# Mutating a nanobody against a charged helix and strand surface of colicin

The site on this target, a colicin from Pseudomonadota, poses a mixed chemical problem. An acid-rich helix lies beside a β-strand, with arginines and a few aliphatic side chains among them. A binder must accommodate charges, backbone groups and nonpolar surface within a small area.

Target sequence: MIFVTGLPDWLVACFRIALLGEIYQNIRAIAVGYSEGSELLIRYYLDREPTDFDRESAEIVITNLEAAITEVRLSKVDVECIYTSDLQRDLPPLSGFIYARREIS

Starting nanobody (VHH): QVQLQESGGGLVQAGGSLRLSCAASGITSDRYRIAWYRQTPGKQRERIAIIDLGGSIEYVDSVKGRFTISRDDAKNTMYLQMNSLIPEDTAVYYCNLFVLYDSGSSLFWGRGTQVTVSS

Backbone model:
Amino acid sequence: MIFVTGLPDWLVACFRIALLGEIYQNIRAIAVGYSEGSELLIRYYLDREPTDFDRESAEIVITNLEAAITEVRLSKVDVECIYTSDLQRDLPPLSGFIYARREIS
Amino acid sequence: QVQLQESGGGLVQAGGSLRLSCAASGITSDRYRIAWYRQTPGKQRERIAIIDLGGSIEYVDSVKGRFTISRDDAKNTMYLQMNSLIPEDTAVYYCNLFVLYDSGSSLFWGRGTQVTVSS
Repeated sequence: MIFVTGLPDWLVACFRIALLGEIYQNIRAIAVGYSEGSELLIRYYLDREPTDFDRESAEIVITNLEAAITEVRLSKVDVECIYTSDLQRDLPPLSGFIYARREIS
Repeated sequence: QVQLQESGGGLVQAGGSLRLSCAASGITSDRYRIAWYRQTPGKQRERIAIIDLGGSIEYVDSVKGRFTISRDDAKNTMYLQMNSLIPEDTAVYYCNLFVLYDSGSSLFWGRGTQVTVSS
């Protein structure tokens, strides 16, 4: 899948709303890939191995996101949950980050 | 490739009933939950009924006792039985599938079916 470079302003605004109350301490960063076909990949970088809690928590964010979007209908939304110990500055951003927790590095 | 197709919508008089169906194809995981949503113009899409991953069923208050969600695994089809319909139930109804994989999850939507309840 080929992502556009940068996130559209309308999508960033929708994610701001969708993420209210949905950030928890294990999330290191959230990157978003957006394609010209209105397909979305939401990638959670976690500080521990994913569990079903993380996968189900992402559903809440997607539900909130879909409720906020008025301009387009997303054709597909995928979520990836990835444990990584990589430095935050080295994490692949896809089209762009929408969240990054403060880390001392 | 998961595909969802709703049917059973239409025009119905207040007090009447409809049964919505959602046929699913291409499901490759046995870990999924199903839900029905509805949306009226100018309002946010609302989840009205869900069968969660553990098989528990929940409804929003506005449809409790009138709507019943169910599934038929042999046909890969889920249903929404809608009784005692009122004009406020007028909306586009969407089926929704959330599938868990080891690598993450995916959300799928149907195209929606219109339900119109006349007084």

Residues are numbered sequentially along each chain, not by an antibody scheme. All structures and the effects of all mutations are inferred by computation rather than measured.

In the starting model, the binder's CDR3 pairs with the target strand at Val77, Val79 and Cys81, while binder arginines form salt bridges with Asp52 and Glu59 on the target helix. This design is the first running best.

## 1. D102Y and S106N

Both mutations lie in CDR3, where Asp102 hydrogen-bonds through its backbone to target Arg55 and Ser106 hydrogen-bonds to target Asp78. Predicted binding after the two changes is far weaker. No reliable complex emerges, so neither mutation can be blamed individually, and both are dropped.

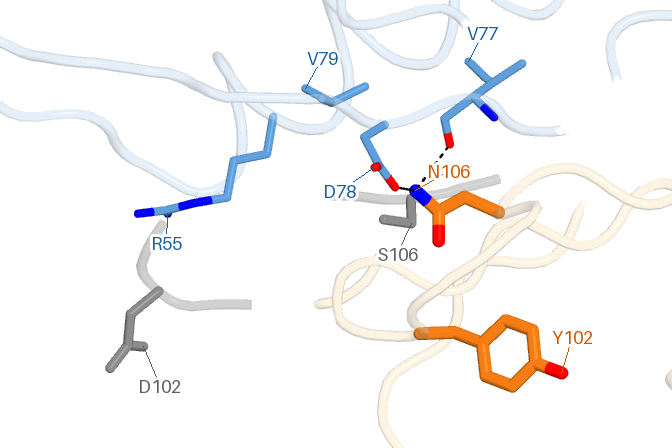
S106N and D102Y near target Arg55, Val77, Asp78 and Val79, with old side chains in gray, new ones in orange and target residues in blue. Dashes in these pictures mark polar contacts in a single prediction; a bond that most other predictions lack is treated as absent in the text.

## 2. L100M

Leu100 in CDR3 rests against target Asp52 and Arg55. With methionine there, the modelled grip on the target loosens. The variant has no dependable placement, leaving no contacts to explain the loss, and leucine stays.

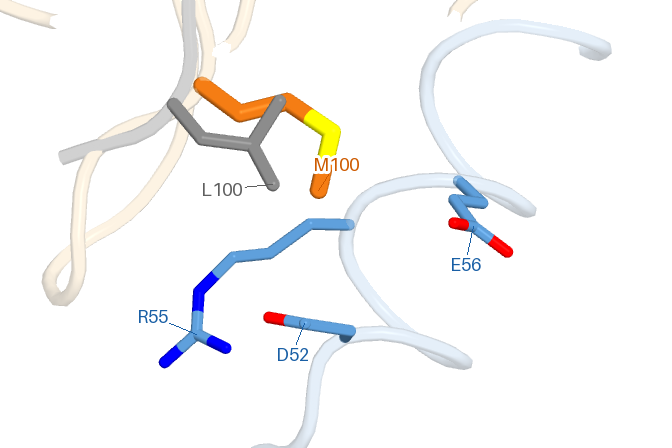
L100M beside target Asp52, Arg55 and Glu56.

## 3. S105A

Ser105 in CDR3 shares a backbone hydrogen bond with target Val79. In simulations of the complex, the S105A variant is predicted to bind about as favorably as the running best. Alanine keeps that bond, which needs no hydroxyl. Elsewhere, binder Tyr94 gains a hydrogen bond to target Arg73, binder Leu107 shifts from target Ile62 to Val77, and binder Phe98 stops packing against target Arg55. The mutation is not carried forward.

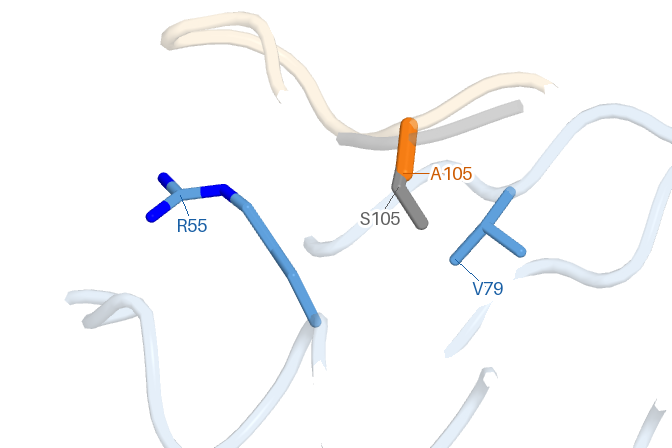
S105A near target Arg55 and Val79.

## 4. F98Y

Phe98 in CDR3 lies against Arg55 and Glu59 of the target helix. The binder bearing F98Y is predicted to engage the target more tightly than the running best does. Tyrosine hydrogen-bonds to the backbone of both residues and packs against target Glu59 and Ile62, while binder Arg45 gains a salt bridge with target Glu66. The added hydroxyl probably anchors the ring to the helix without sacrificing its nonpolar surface. This variant becomes the running best.

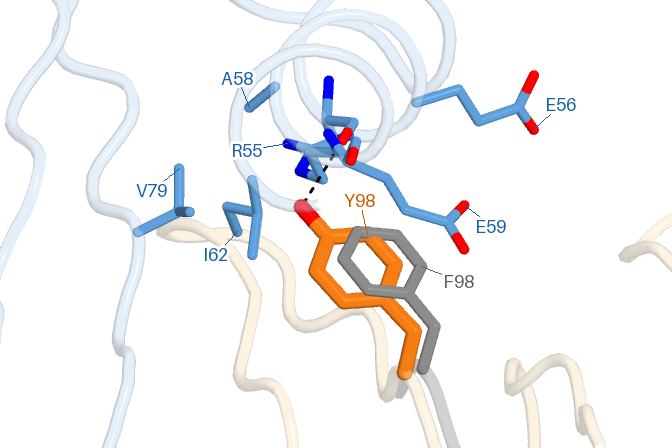
F98Y among target Arg55, Glu56, Ala58, Glu59, Ile62 and Val79.

## 5. Y98D and S105N

Binder Tyr98 supplies those new helix contacts, and Ser105 pairs with target Val79. Computed binding after both are replaced is far weaker, and no convincing complex forms. Aspartate removes the ring and would put a negative charge near target Glu59, a plausible cause, although asparagine may also contribute. Neither is kept.

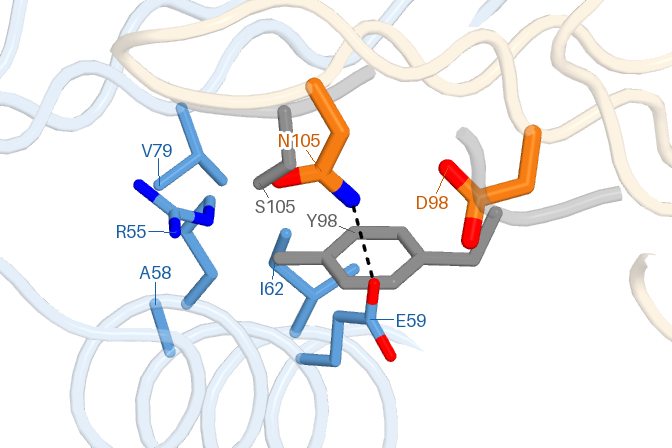
Y98D and S105N near target Arg55, Ala58, Glu59, Ile62 and Val79.

## 6. D102T

Binder Asp102 contacts target Arg55 through its backbone. The predicted grip of the D102T variant loosens. Threonine preserves the hydrogen bond, so the contacts do not explain the decline; lost attraction to the arginine or an altered loop preference is possible. Aspartate remains.

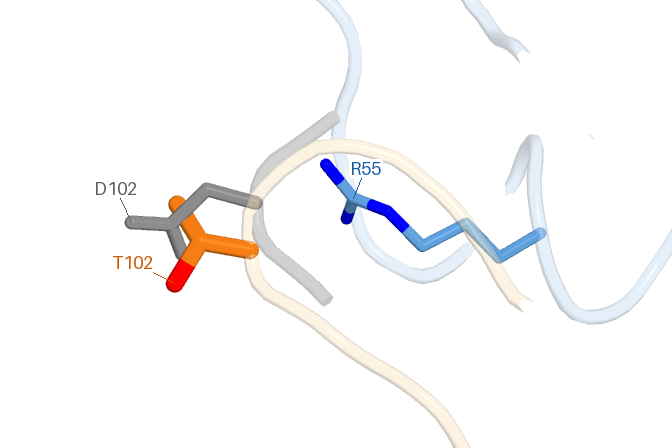
D102T beside target Arg55.

## 7. R31A

Arg31 in CDR1 forms a salt bridge with target Asp52 but also sits near the like charge of target Arg55. In simulations, the R31A variant is predicted to bind far less favorably than the running best. It finds no well-defined position on the target, suggesting that the salt bridge outweighs any repulsion. Arginine is retained.

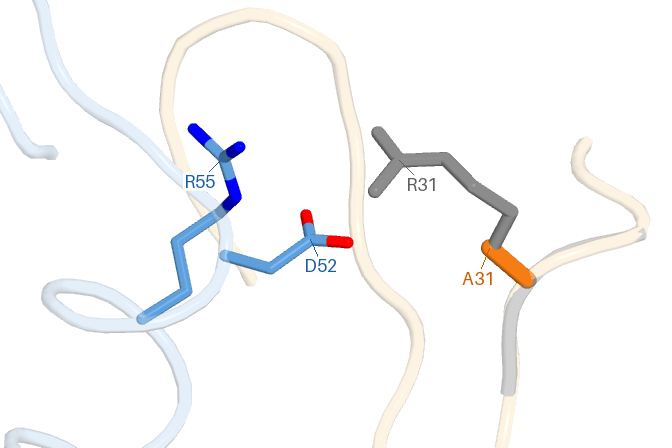
R31A near target Asp52 and Arg55.

## 8. L107Y

Leu107 in CDR3 both pairs with the backbone of target Val77 and leans on that residue. The binder bearing L107Y is expected to engage the target far less tightly than the running best does. Its placement is unresolved, but a broad, rigid ring may fit poorly between the target's helix and strand. The mutation is discarded.

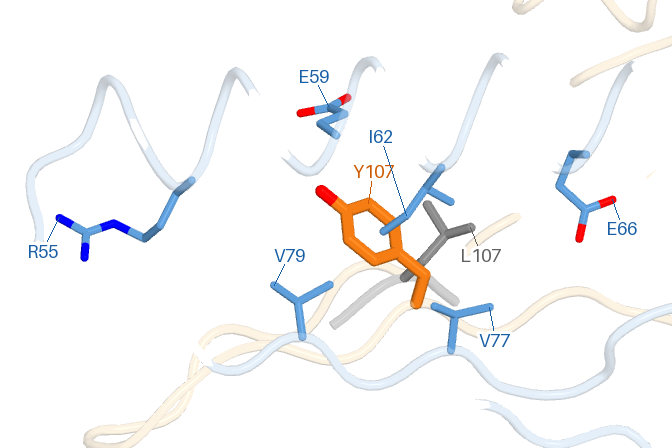
L107Y among target Arg55, Glu59, Ile62, Glu66, Val77 and Val79.

## 9. R33L and Y98V

Arg33 in CDR1 packs against target Glu59 and forms a salt bridge with it, while binder Tyr98 touches the same glutamate. Modelled binding after the two mutations is far weaker, with no trustworthy complex. Aliphatic side chains can supply neither the salt bridge nor the hydroxyl's hydrogen bonds, though their separate costs are unknown. The running best is unchanged.

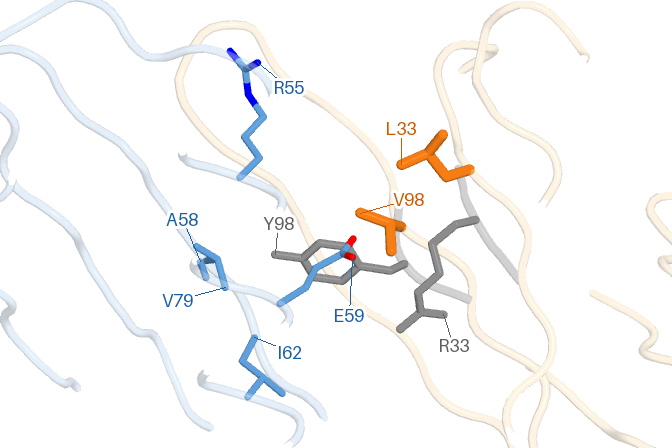
Y98V and R33L near target Arg55, Ala58, Glu59, Ile62 and Val79.

## 10. I50V and S105E

Ile50 in CDR2 only grazes target Glu59, and binder Ser105 pairs with target Val79. The computed grip of this variant loosens greatly, and it does not dock convincingly. A long, negative side chain at 105 may suit this largely acidic surface poorly, but its effect cannot be separated from that of I50V. Both are set aside.

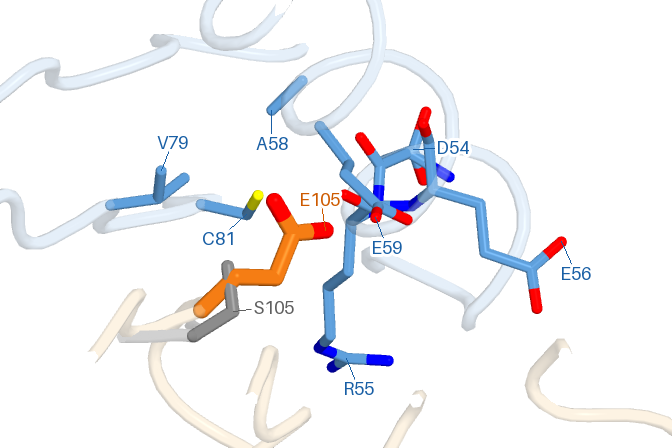
S105E, with the variant overlaid on the earlier design's pose, near target Asp54, Arg55, Glu56, Glu59, Val79 and Cys81.

## 11. R33Y

Here binder Arg33, the salt-bridge partner of target Glu59, changes alone. In simulations, the R33Y variant is predicted to bind less favorably than the running best. Tyrosine instead hydrogen-bonds to and packs against target Glu56, which binder Leu53 no longer contacts. Binder Arg47 picks up a salt bridge with Glu59, yet this apparently does not make up for the lost contacts. Arg33 stays.

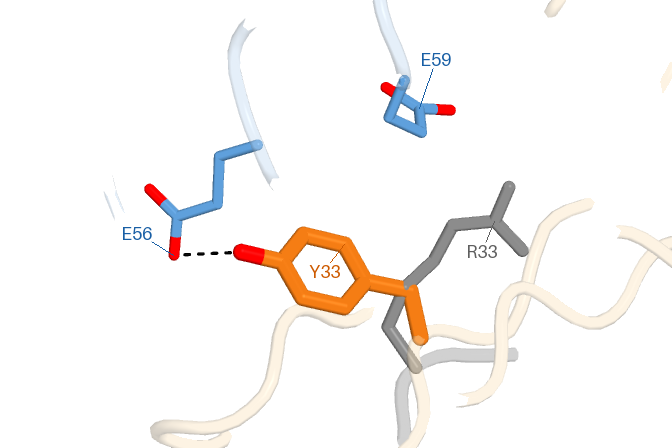
R33Y beside target Glu56 and Glu59.

## 12. S105A

Binder Ser105, still paired with target Val79, changes to alanine again, now in the presence of Tyr98. The binder bearing S105A is predicted to engage the target more tightly than the running best does. The backbone bond persists and binder Tyr94 loses its packing against target Arg73, so the contacts offer no clear reason. A methyl group may suit the neighboring valine, but the neutral result in variant 3 suggests that any benefit depends on context. Ala105 joins Tyr98 in the running best.

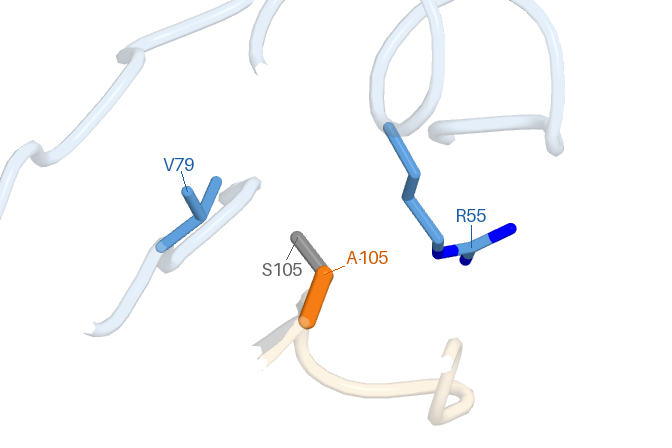
S105A near target Arg55 and Val79.

## 13. L107M

Binder Leu107 makes its backbone bond and packing contact with target Val77. Predicted binding after L107M is far stronger. Methionine keeps the bond and packs against Ile62 on the target helix. Binder Arg45, Phe108 and Trp109 also gain packing against target Glu66, Lys76 and Leu74, respectively. A flexible, unbranched side chain probably settles between helix and strand better than leucine or tyrosine, letting its neighbors close in. Met107 is carried forward.

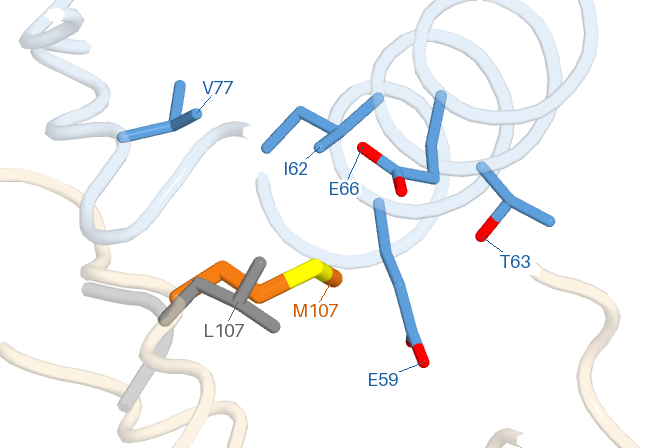
L107M among target Glu59, Ile62, Thr63, Glu66 and Val77.

## 14. L100M and F108L

In CDR3, Leu100 lies against target Asp52 and Arg55, and Phe108 against target Lys76. The modelled grip of the double variant tightens. Met100 extends its packing to target Glu56, and Leu108 maintains the lysine contact. Binder Gln44 gains a hydrogen bond to the backbone of target Ala67, while binder Arg45 stops packing against target Glu66. Because L100M alone was unfavorable in variant 2, the gain could reflect F108L, the intervening mutations or their combination. Both changes enter the running best.

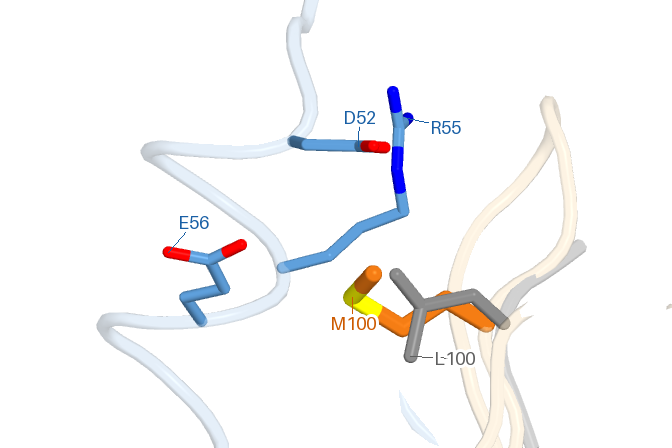
L100M beside target Asp52, Arg55 and Glu56.

## 15. M100H

Binder Met100 spans target Asp52, Arg55 and Glu56. In simulations, the M100H variant is predicted to bind less favorably than the running best. Histidine packs against Arg55 alone, and binder Gln44 and Leu53 lose their packing against target Thr70 and Glu56, respectively. A compact, polar ring seems to cover this stretch less well than an aliphatic chain. Methionine is kept.

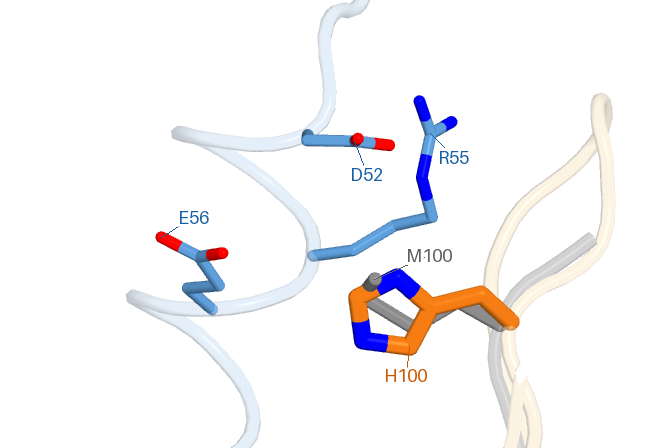
M100H beside target Asp52, Arg55 and Glu56.

## 16. G104I and A105V

Gly104 in CDR3 lightly brushes target Arg55, Val79, Glu80 and Cys81, while binder Ala105 pairs with and packs against target Val79. The binder bearing both mutations is expected to engage the target far less tightly than the running best does. No credible complex results. Two β-branched side chains may crowd the strand, or the turn may need glycine's flexibility. Neither mutation is adopted.

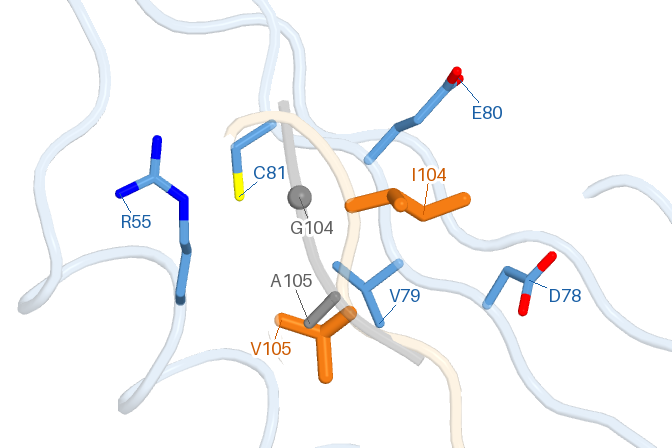
A105V and G104I near target Arg55, Asp78, Val79, Glu80 and Cys81.

## What the target asks of a binder

The best design is variant 14, which carries F98Y, L100M, S105A, L107M and F108L. Its interface is modelled with confidence, and its predicted binding is far stronger than that of the starting nanobody.

Final sequence: QVQLQESGGGLVQAGGSLRLSCAASGITSDRYRIAWYRQTPGKQRERIAIIDLGGSIEYVDSVKGRFTISRDDAKNTMYLQMNSLIPEDTAVYYCNLYVMYDSGASMLWGRGTQVTVSS

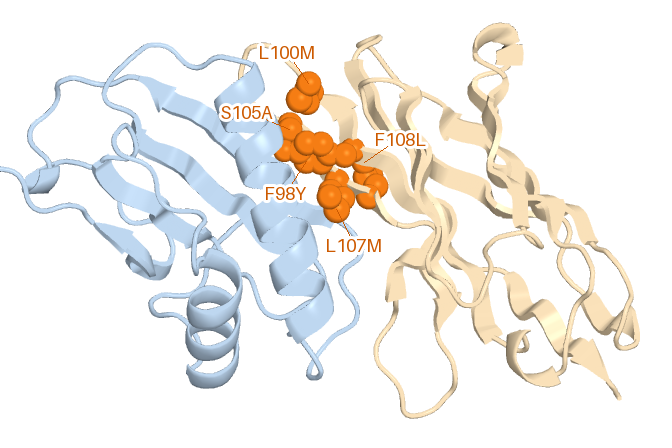
The final complex, with the target in pale blue, the binder in pale orange and side chains that differ from the start as orange spheres.

The predictions favor a binder that pairs with the target strand while matching the helix's acids. Binder residues 103, 105, 107 and 109 hydrogen-bond backbone to backbone with target Cys81, Val79, Val77 and Ser75, respectively. Arginines at binder positions 31 and 33 serve target Asp52 and Glu59, supported by framework salt bridges from Arg47 to target Glu59 and Arg45 to target Glu66.

Within CDR3, the clearest preferences are tyrosine at 98, combining packing with hydrogen bonds to the helix backbone, and flexible, nonpolar methionine at 107, reaching target Ile62. Aspartate is preferred to threonine at 102. Small alanine at 105 is favored depending on context, while Met100 and Leu108 are supported as a pair.

The predictions argue against removing either CDR1 arginine, or placing tyrosine at 107 or histidine at 100. Small side chains at 98 and larger ones at 104 or 105 also look risky, although that evidence comes only from double mutations.